Side-chain preferences of a nanobody directed at a GIY-YIG domain

The surface that this nanobody covers combines a stretch of β-strand, neighbouring helices and the aromatic and charged residues at the C-terminal end of the target, a GIY-YIG domain-containing protein from Alphaproteobacteria. All structures and effects on binding described here are computed predictions, not laboratory measurements.

The target sequence is: MGASGIEDKYFVYIMTNRPRGTFYVGFTSDLIKRVWQHRTHQLKNSFTDRYNLERLVWVENYREVTVAIQREKRIKRWRRAWKIELVERSNPDWRDLWEDFRF

The starting nanobody is: EVQLVESGGGLVQPGGSLTLSCAASGFIFYVSPMAWYRQAPGKKRELVAGINGLGEIEYMDSVKGRFTISRDNAKNSVYLQMNSLRAEDTAVYYCATRYFLFTKKVLRSRELWGQGTLVTVSS

Computed backbone of the complex, before any changes:
Amino acid sequence: MGASGIEDKYFVYIMTNRPRGTFYVGFTSDLIKRVWQHRTHQLKNSFTDRYNLERLVWVENYREVTVAIQREKRIKRWRRAWKIELVERSNPDWRDLWEDFRF
Amino acid sequence: EVQLVESGGGLVQPGGSLTLSCAASGFIFYVSPMAWYRQAPGKKRELVAGINGLGEIEYMDSVKGRFTISRDNAKNSVYLQMNSLRAEDTAVYYCATRYFLFTKKVLRSRELWGQGTLVTVSS
């Protein structure tokens, strides 16, 4: 059964500027607010602000904060090709998943 | 189980008011965009109003100033307050969303529609 995810409130995500572009790997407990902050450049001088990384292309959720943080750290260290493969496995068209959070 | 249940439809005179409610269950409500669509006989389904998880709202032009969408994340519900109703507002009204689930920890989304509630505006 696909649980409601009420207890799974920690998210590891990837932002980019274009398909196979520059990547930012992040962690958050409030996905929609954090992605909105990236897209509207509320995080001045951040990596995503400087490189205009506005597209959300990949998300995983986790129940435990420490597991999510370790996953984030591991993915950050991955080679570029591995990040591309990770995204394309679930999102081969590099859709901006933020559009799924809009009507 | 994942579902949306509309209520509040009915027969109302022109110029009258009606409140539609939509109760959601089985998914993470606060992140999901919620919308009301309507479909009159012989017409395409059209977006009436939408509200996202940040509270950003959009209305179709013909209902601006007459209809108000709102959401209550504590009750997993979305509402459509319809005022100054006109015959052209007669339609079946649908609550709709994209809900999110994780398969092998990876985010997926799916469309979800309610069964609809009929609004008839007639003298």
């Amino acid at each position: 059964m696909g649980a409601s995810g009420i207890e799974d409130k920690y998210f590891v995500y990837i932002m980019t500027n274009r398909p196979r572009g520059t990547f930012y790997v992040g962690f958050t407990s409030d996905l929609i607010k954090r992605v909105w902050q990236h897209r509207t450049h509320q995080l001045k001088n951040s990596f995503t602000d400087r490189y205009n990384l506005e597209r959300l292309v990949w998300v995983e959720n986790y129940r435990e904060v420490t597991v999510a943080i370790q996953r984030e750290k591991r993915i950050k260290r991955w080679r570029r090709a591995w990040k591309i493969e990770l995204v394309e496995r679930s999102n081969p068209d590099w859709r901006d998943l933020w559009e799924d959070f809009r009507f | 189980e994942v579902q949306l249940v509309e209520s509040g439809g009915g027969l109302v005179q022109p110029g009258g008011s009606l409140t539609l409610s939509c109760a959601a269950s089985g998914f993470i409500f606060y992140v999901s965009p919620m919308a009301w669509y309507r479909q009159a006989p012989g017409k395409k389904r059209e977006l009436v109003a939408g509200i996202n998880g940040l509270g950003e709202i959009e209305y179709m032009d013909s209902v601006k100033g007459r209809f108000t969408i709102s959401r209550d994340n504590a009750k997993n519900s979305v509402y459509l307050q319809m005022n100054s109703l006109r015959a052209e507002d007669t339609a079946v009204y649908y609550c709709a969303t994209r809900y999110f689930l994780f398969t092998k920890k990876v985010l997926r989304s799916r469309e979800l529609w309610g069964q609809g509630t009929l609004v008839t505006v007639s003298s």

Residues are numbered sequentially along each chain, without an antibody numbering scheme. In the starting complex, the nanobody's third binding loop, CDR3, pairs its backbone with the target strand at Val59 and Asn61 and also meets target Asp100 and Phe101. CDR1 and CDR2 cover the target's last few residues, and CDR2 reaches the helix bearing Ile32 and Trp36. Each round makes one edit to the parent, meaning the best design so far, and is judged against it.

The first round puts tryptophan in place of Pro33, a CDR1 residue that rests against target Phe101, Arg102 and Phe103. The variant is predicted to be a worse binder, and proline stays. No reliable pose emerges, so new contacts cannot be described, although the indole may simply be too large for the site.

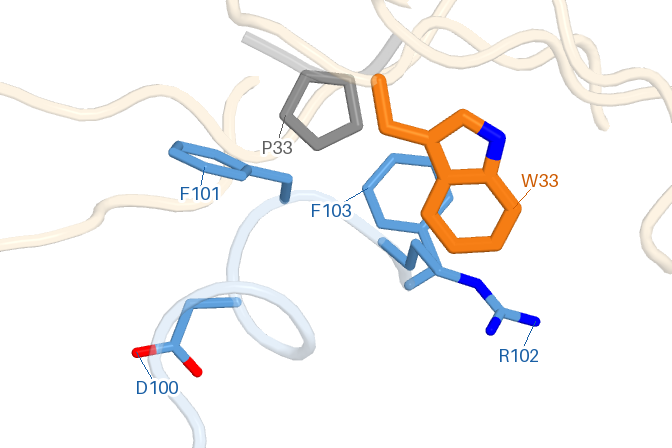
Tryptophan in place of Pro33 near target Phe101, Arg102 and Phe103, with the old side chain in gray, the new one in orange and target residues in blue. In every panel, a dashed line is a polar contact in that particular model; some don't hold up in repeat predictions, and the text doesn't count them.

Next comes isoleucine in place of Ser109, which touches target Asp100 from CDR3 and hydrogen bonds to it. The edit leaves the computed stability of the complex about the same and is not kept. Isoleucine retains the contact without the hydrogen bond, the pose shifts, and binder Arg98 gains a hydrogen bond to the backbone of target Arg102. One polar interaction may compensate for the other.

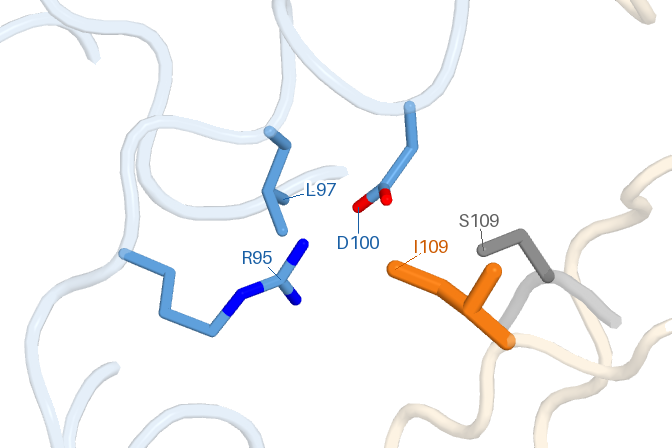
Isoleucine in place of Ser109, with target Arg95, Leu97 and Asp100.

In CDR1, the following round tries isoleucine in place of Val31, which lies against target Phe101. The modelled complex appears more stable than the parent's, and this variant becomes the parent. Ile31 still meets Phe101 and also reaches target Ile32. Its extra carbon probably extends the hydrophobic contact while preserving the branched shape of valine.

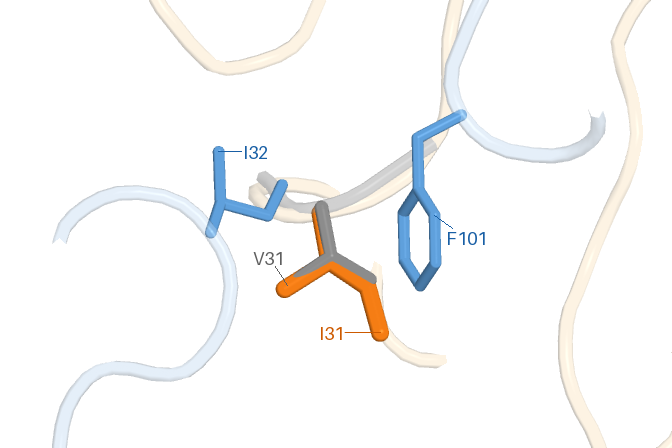
Isoleucine in place of Val31, with target Ile32 and Phe101.

Glutamate in place of Phe102 exchanges a CDR3 ring that contacts target Phe11, Glu60 and Asn61 for a charged side chain. Predicted engagement of the target improves, and the edit is carried forward. Glu102 only grazes Asn61, and binder Leu107 loses its contact with target Phe101, so the contacts do not explain the gain. Possibly a polar group suits this position better than a bulky ring.

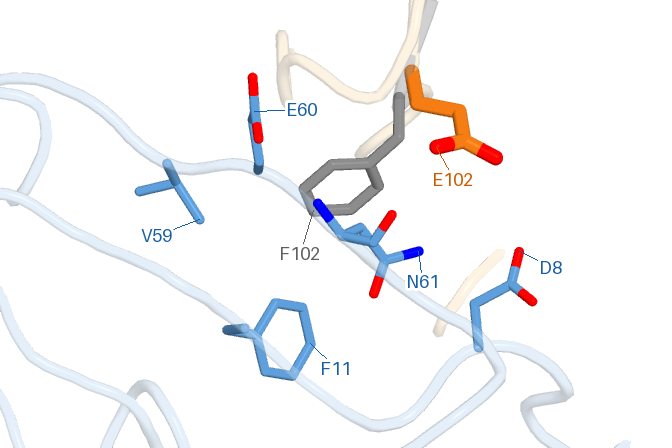
Glutamate in place of Phe102, with target Phe11, Glu60 and Asn61.

The same position then receives threonine in place of Glu102, whose only contact is that marginal one with target Asn61. The result is expected to bind better and becomes the parent. Thr102 sits against Asn61 and hydrogen bonds to target Ser4, including a bond between the two backbones. A short polar side chain plausibly lets the target's N-terminal segment draw close to the loop.

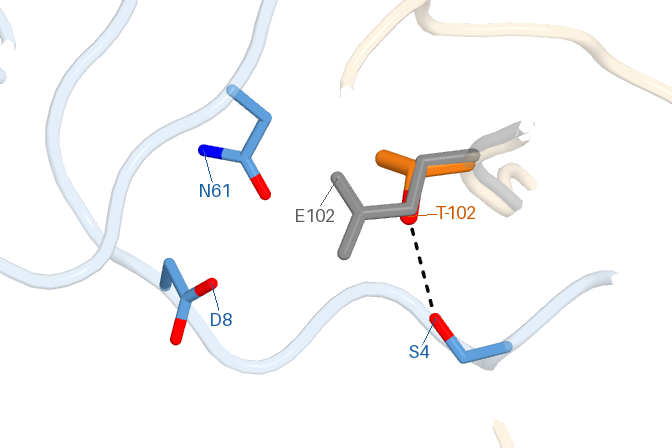
Threonine in place of Glu102, with target Ser4, Asp8 and Asn61.

Phenylalanine in place of Tyr30 removes the hydroxyl from a CDR1 residue that just brushes target Ile32. The edit is predicted to destabilize the complex, and tyrosine is retained. The new ring lies on target Phe11, while binder Ile28 meets target Gly5 and binder Leu54 meets target Lys33. These added contacts do not account for the loss, though the hydroxyl may favor a more useful position for the ring.

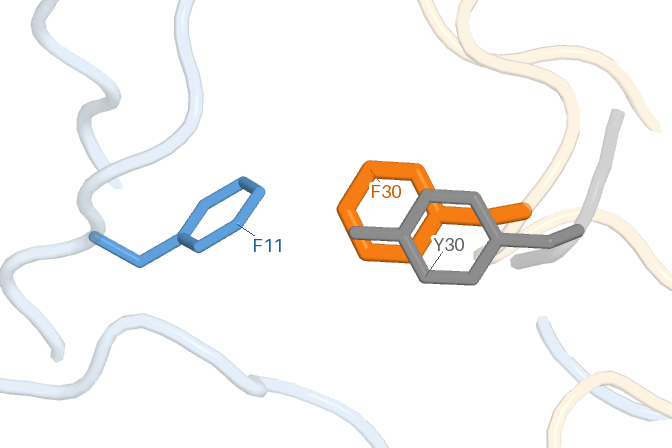
Phenylalanine in place of Tyr30, with target Phe11.

Another round places histidine in place of Thr102, the residue that hydrogen bonds to target Ser4 and contacts Asn61. The modelled complex appears far less stable, so threonine stays. His102 touches target Asp8 and Asn61 and hydrogen bonds to the latter. Binder Val106 gains contact with target Glu60, and binder Leu107 with target Phe11 and Asn61, but the bonds to Ser4 are gone. Taken with phenylalanine and glutamate, this suggests that the position disfavors rings, even polar ones, and prefers a compact hydrogen-bonding residue.

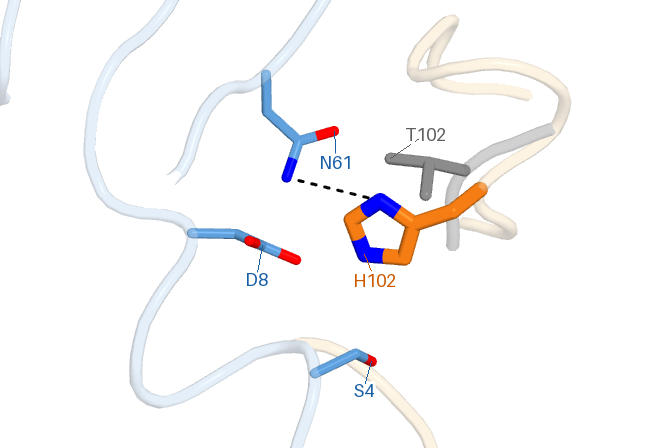
Histidine in place of Thr102, with target Ser4, Asp8 and Asn61.

Leucine in place of Phe100 alters a CDR3 residue whose ring lies across target Asp100 and Phe101. Predicted engagement falls sharply, and the parent stands. Leucine reaches only Asp100, and the nanobody shifts, bringing its Ile28 against target Phe11 and Asn61 and its Tyr30 against Phe11. Binder Arg98 loses its salt bridge to target Asp100, and binder Lys105 loses both its contact with target Glu60 and its backbone hydrogen bond to Asn61. The ring therefore seems to help position much of CDR3.

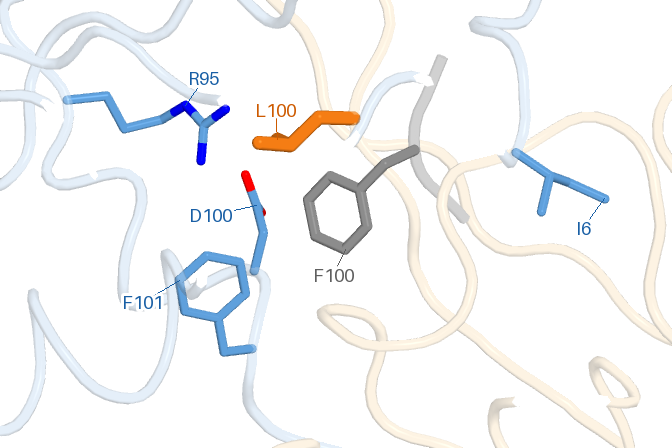
Leucine in place of Phe100, with target Ile6, Arg95, Asp100 and Phe101.

Isoleucine in place of Phe100 presents a β-branched side chain to the same target pair, Asp100 and Phe101. This variant is predicted to be a much worse binder and is set aside. Ile100 touches both residues, yet the pose moves and the salt bridge from binder Arg98 is again lost. Reaching the same neighbours with a hydrophobic group is apparently no substitute for the flat shape of the phenyl ring.

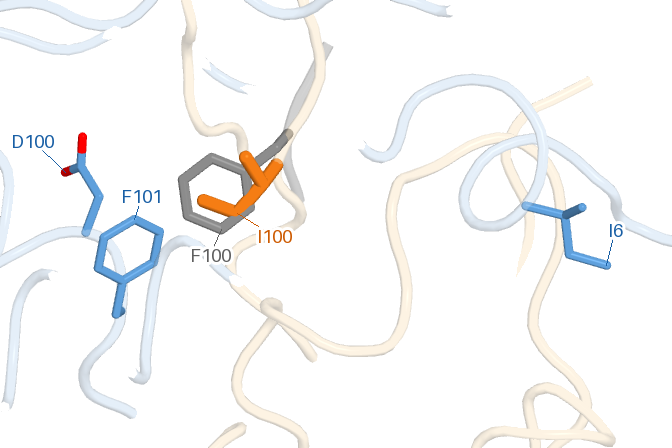
Isoleucine in place of Phe100, with target Ile6, Asp100 and Phe101.

In CDR2, tryptophan in place of Ile51 enlarges a residue that makes only glancing contact with target Phe103. The edit strongly destabilizes the computed complex and is dropped. Trp51 finds no persistent partner on the target. This position usually faces into the body of a nanobody, so the indole may disturb the support of CDR2, although the contacts alone cannot show this.

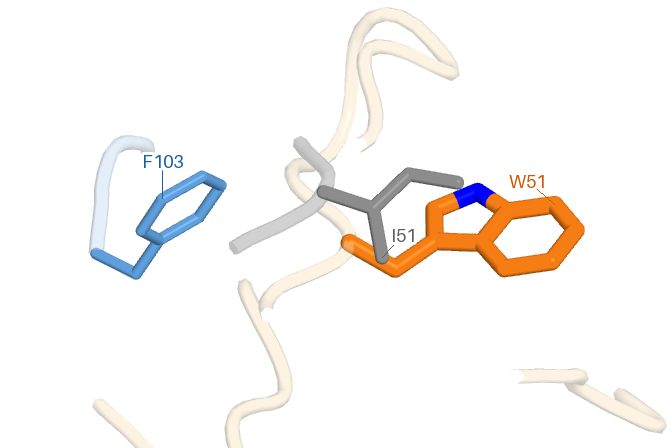
Tryptophan in place of Ile51, with target Phe103.

The next edit is phenylalanine in place of Leu101, a CDR3 residue in contact with target Ala3. The modelled complex appears about as stable as the parent's, and leucine remains. The ring merely skims target Ser4, while binder Leu47, in the framework, gains contact with target Phe103. Neither side chain at position 101 seems to draw much from the target's N-terminus.

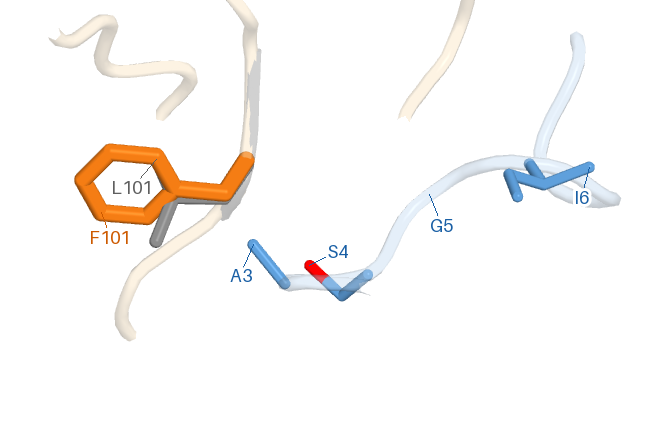
Phenylalanine in place of Leu101, with target Ala3, Ser4, Gly5 and Ile6.

Nearby, leucine in place of Thr103 changes a residue that scarcely reaches target Ala3. Predicted engagement is essentially unchanged, and the edit is not adopted. Leu103 has no lasting contact with the target, so its added hydrophobic surface probably has nothing to bury itself against.

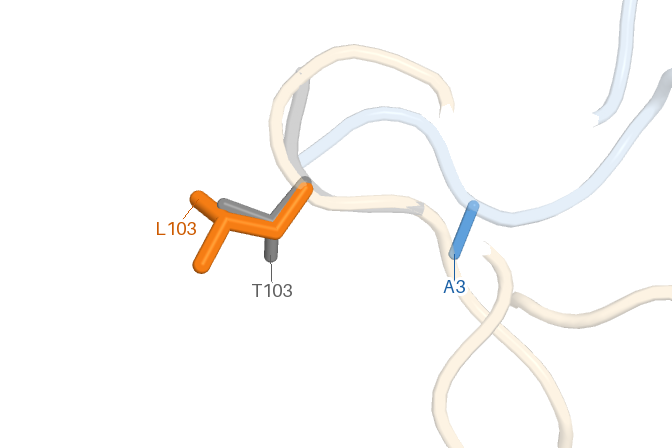
Leucine in place of Thr103, with target Ala3.

Glycine in place of Lys105 removes a side chain that lies along target Glu60 and Tyr62, at a position whose backbone hydrogen bonds to that of target Asn61. The variant is expected to bind less well, and lysine is kept. The backbone bond survives and binder Leu107 gains contact with Asn61, but the packing against Glu60 and Tyr62 disappears. That loss, perhaps together with the flexibility of glycine in a paired strand, is the likely cost.

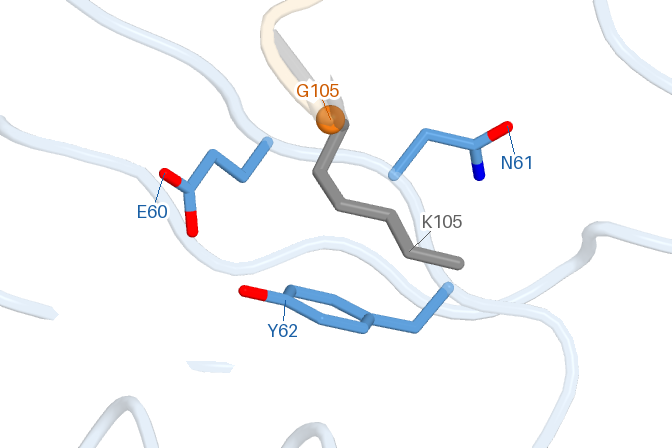
Glycine in place of Lys105, with target Glu60, Asn61 and Tyr62.

Alanine in place of Phe100 leaves a methyl group where the ring meets target Asp100 and Phe101. The edit is predicted to destabilize the complex greatly and is discarded. Ala100 holds no steady contact with the target, the pose shifts, and binder Tyr30 comes against target Phe11. As with leucine and isoleucine, removing the ring appears to unseat the nanobody.

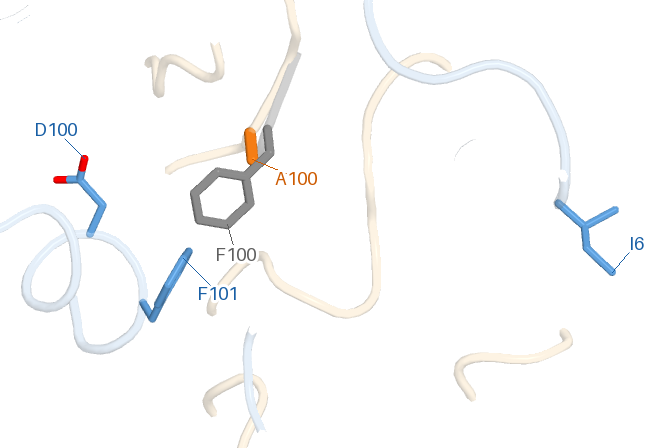
Alanine in place of Phe100, with target Ile6, Asp100 and Phe101.

Tyrosine in place of Arg98 changes the CDR3 residue that both lies against target Asp100 and forms a salt bridge with it. The computed complex appears much less stable, and arginine stays. Tyr98 still touches Asp100, as binder Pro33 now does too, but a neutral phenol cannot form the ion pair. The positive charge is probably what matters most here.

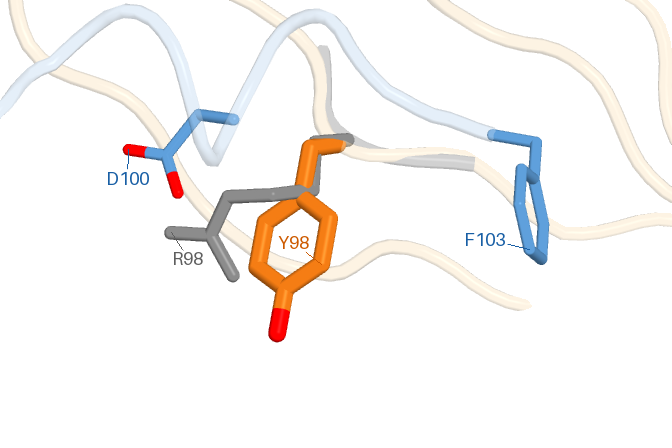
Tyrosine in place of Arg98, with target Asp100 and Phe103.

Returning to CDR1, a round tests isoleucine in place of Pro33, which contacts target Phe101, Arg102 and Phe103. The outcome is a large loss in predicted engagement, and the parent is unchanged. Isoleucine keeps the same neighbours, binder Ile28 meets target Phe11, and binder Tyr30 touches target Asp30 and hydrogen bonds to the backbone of Leu31. Target Asp100, however, loses its salt bridge with binder Arg98 and its hydrogen bond with binder Ser109. Since tryptophan also fares poorly, the compact, rigid proline may be what allows CDR1 and CDR3 to seat together.

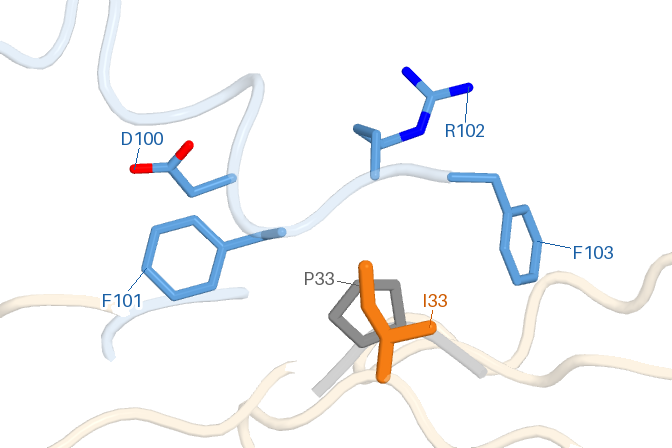
Isoleucine in place of Pro33, with target Asp100, Phe101, Arg102 and Phe103.

Tyrosine in place of Phe100 adds a hydroxyl to the ring that rests on target Asp100 and Phe101. The prediction is a far worse binder, and phenylalanine is retained. The complex cannot be placed with confidence, so any explanation is tentative. The hydroxyl may lack room or a hydrogen-bonding partner, which would agree with the aliphatic variants in pointing to a site closely fitted to an unsubstituted phenyl ring.

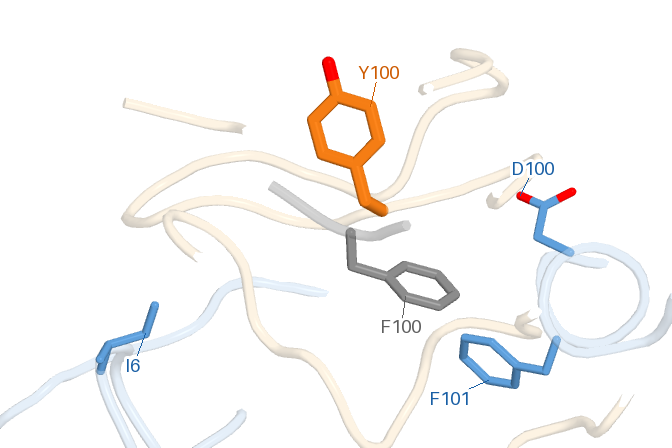
Tyrosine in place of Phe100, with target Ile6, Asp100 and Phe101.

Tryptophan in place of Gly53 introduces a side chain where CDR2 lightly touches target Ile32. The edit markedly destabilizes the modelled complex and is not carried forward. Trp53 lies against target Ile32, Trp98 and Phe101, but binder Leu54 loses its contacts with target Ile32, Trp36 and Trp98. Binder Arg98 also comes close to the like charge of target Arg95. The indole seems to gain its contacts by displacing its neighbour, and the loop may also need the backbone freedom of glycine.

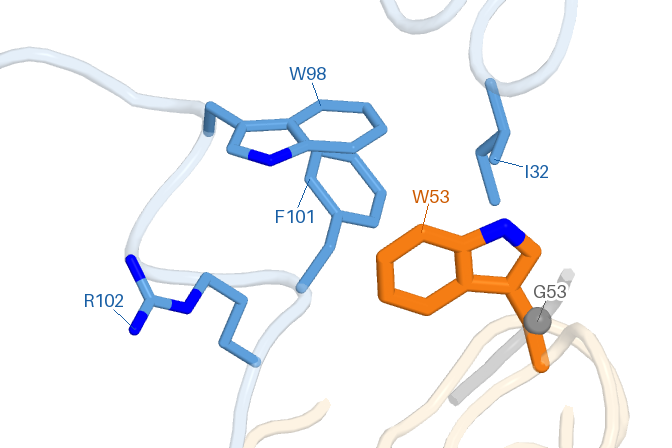
Tryptophan in place of Gly53, with target Ile32, Trp98 and Phe101.

Threonine in place of Asn52 changes the adjacent CDR2 residue, which sits against target Phe103. The computed complex appears more stable than the parent's, and the edit is kept. Thr52 maintains that contact, and the gains lie around it: binder Leu47 joins it on Phe103, binder Leu54 reaches target Lys33, and binder Glu56 forms a salt bridge with target Arg102. The small, branched side chain probably settles CDR2 into a closer fit.

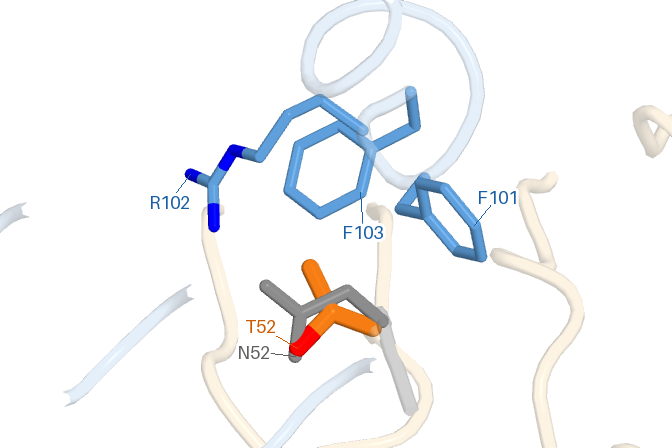
Threonine in place of Asn52, with target Phe101, Arg102 and Phe103.

This variant, carrying Ile31, Thr52 and Thr102, ranks best overall. It is predicted to bind far better than the starting nanobody, and its interface is modelled with confidence.

Its sequence is: EVQLVESGGGLVQPGGSLTLSCAASGFIFYISPMAWYRQAPGKKRELVAGITGLGEIEYMDSVKGRFTISRDNAKNSVYLQMNSLRAEDTAVYYCATRYFLTTKKVLRSRELWGQGTLVTVSS

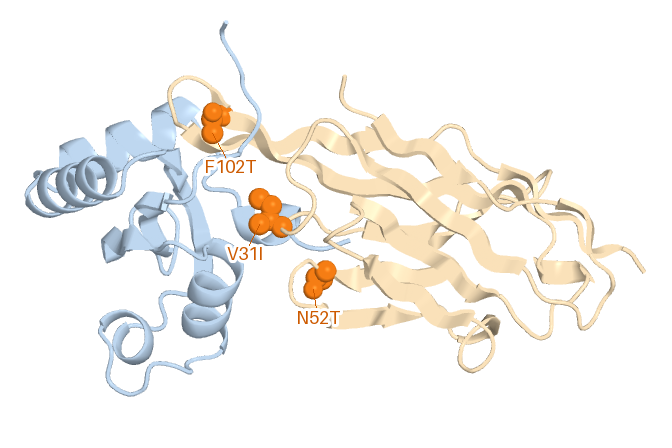
The whole final complex, with the target in pale blue, the nanobody in pale orange and the side chains that differ from the start as orange spheres.

Against this target, the predictions favor a binder organized around the C-terminal residues Asp100 to Phe103. Target Asp100 is best met by the positive charge of binder Arg98, with binder Phe100 laying a plain phenyl ring across it and target Phe101. The hydrogen bond from binder Ser109 appears more dispensable. Binder Pro33 and Thr52 supply compact side chains against the target's tail, and binder Glu56 offers an acid to target Arg102. On the helix bearing target Ile32, the favored design uses the aliphatic Ile31 and Leu54, with glycine kept at binder position 53. Along the target strand, it pairs backbones through Lys105 and Leu107 and keeps the long lysine side chain over target Glu60 and Tyr62. Binder position 102 does best with a small polar residue, although its bonds to target Ser4 are not among the contacts of the final model and may be transient.

The predictions disfavor every tested replacement of binder Phe100 or Pro33, loss of the charge at position 98, the hydroxyl at 30 or the side chain at 105, rings at 102, and tryptophan at 51 or 53. Larger hydrophobic residues at binder positions 101 and 103 bring no evident benefit. Several poorly ranked variants gain new contacts while giving up established ones, so added contact is most likely to be favored when it leaves the Asp100 salt bridge, the helix packing and the strand pairing intact.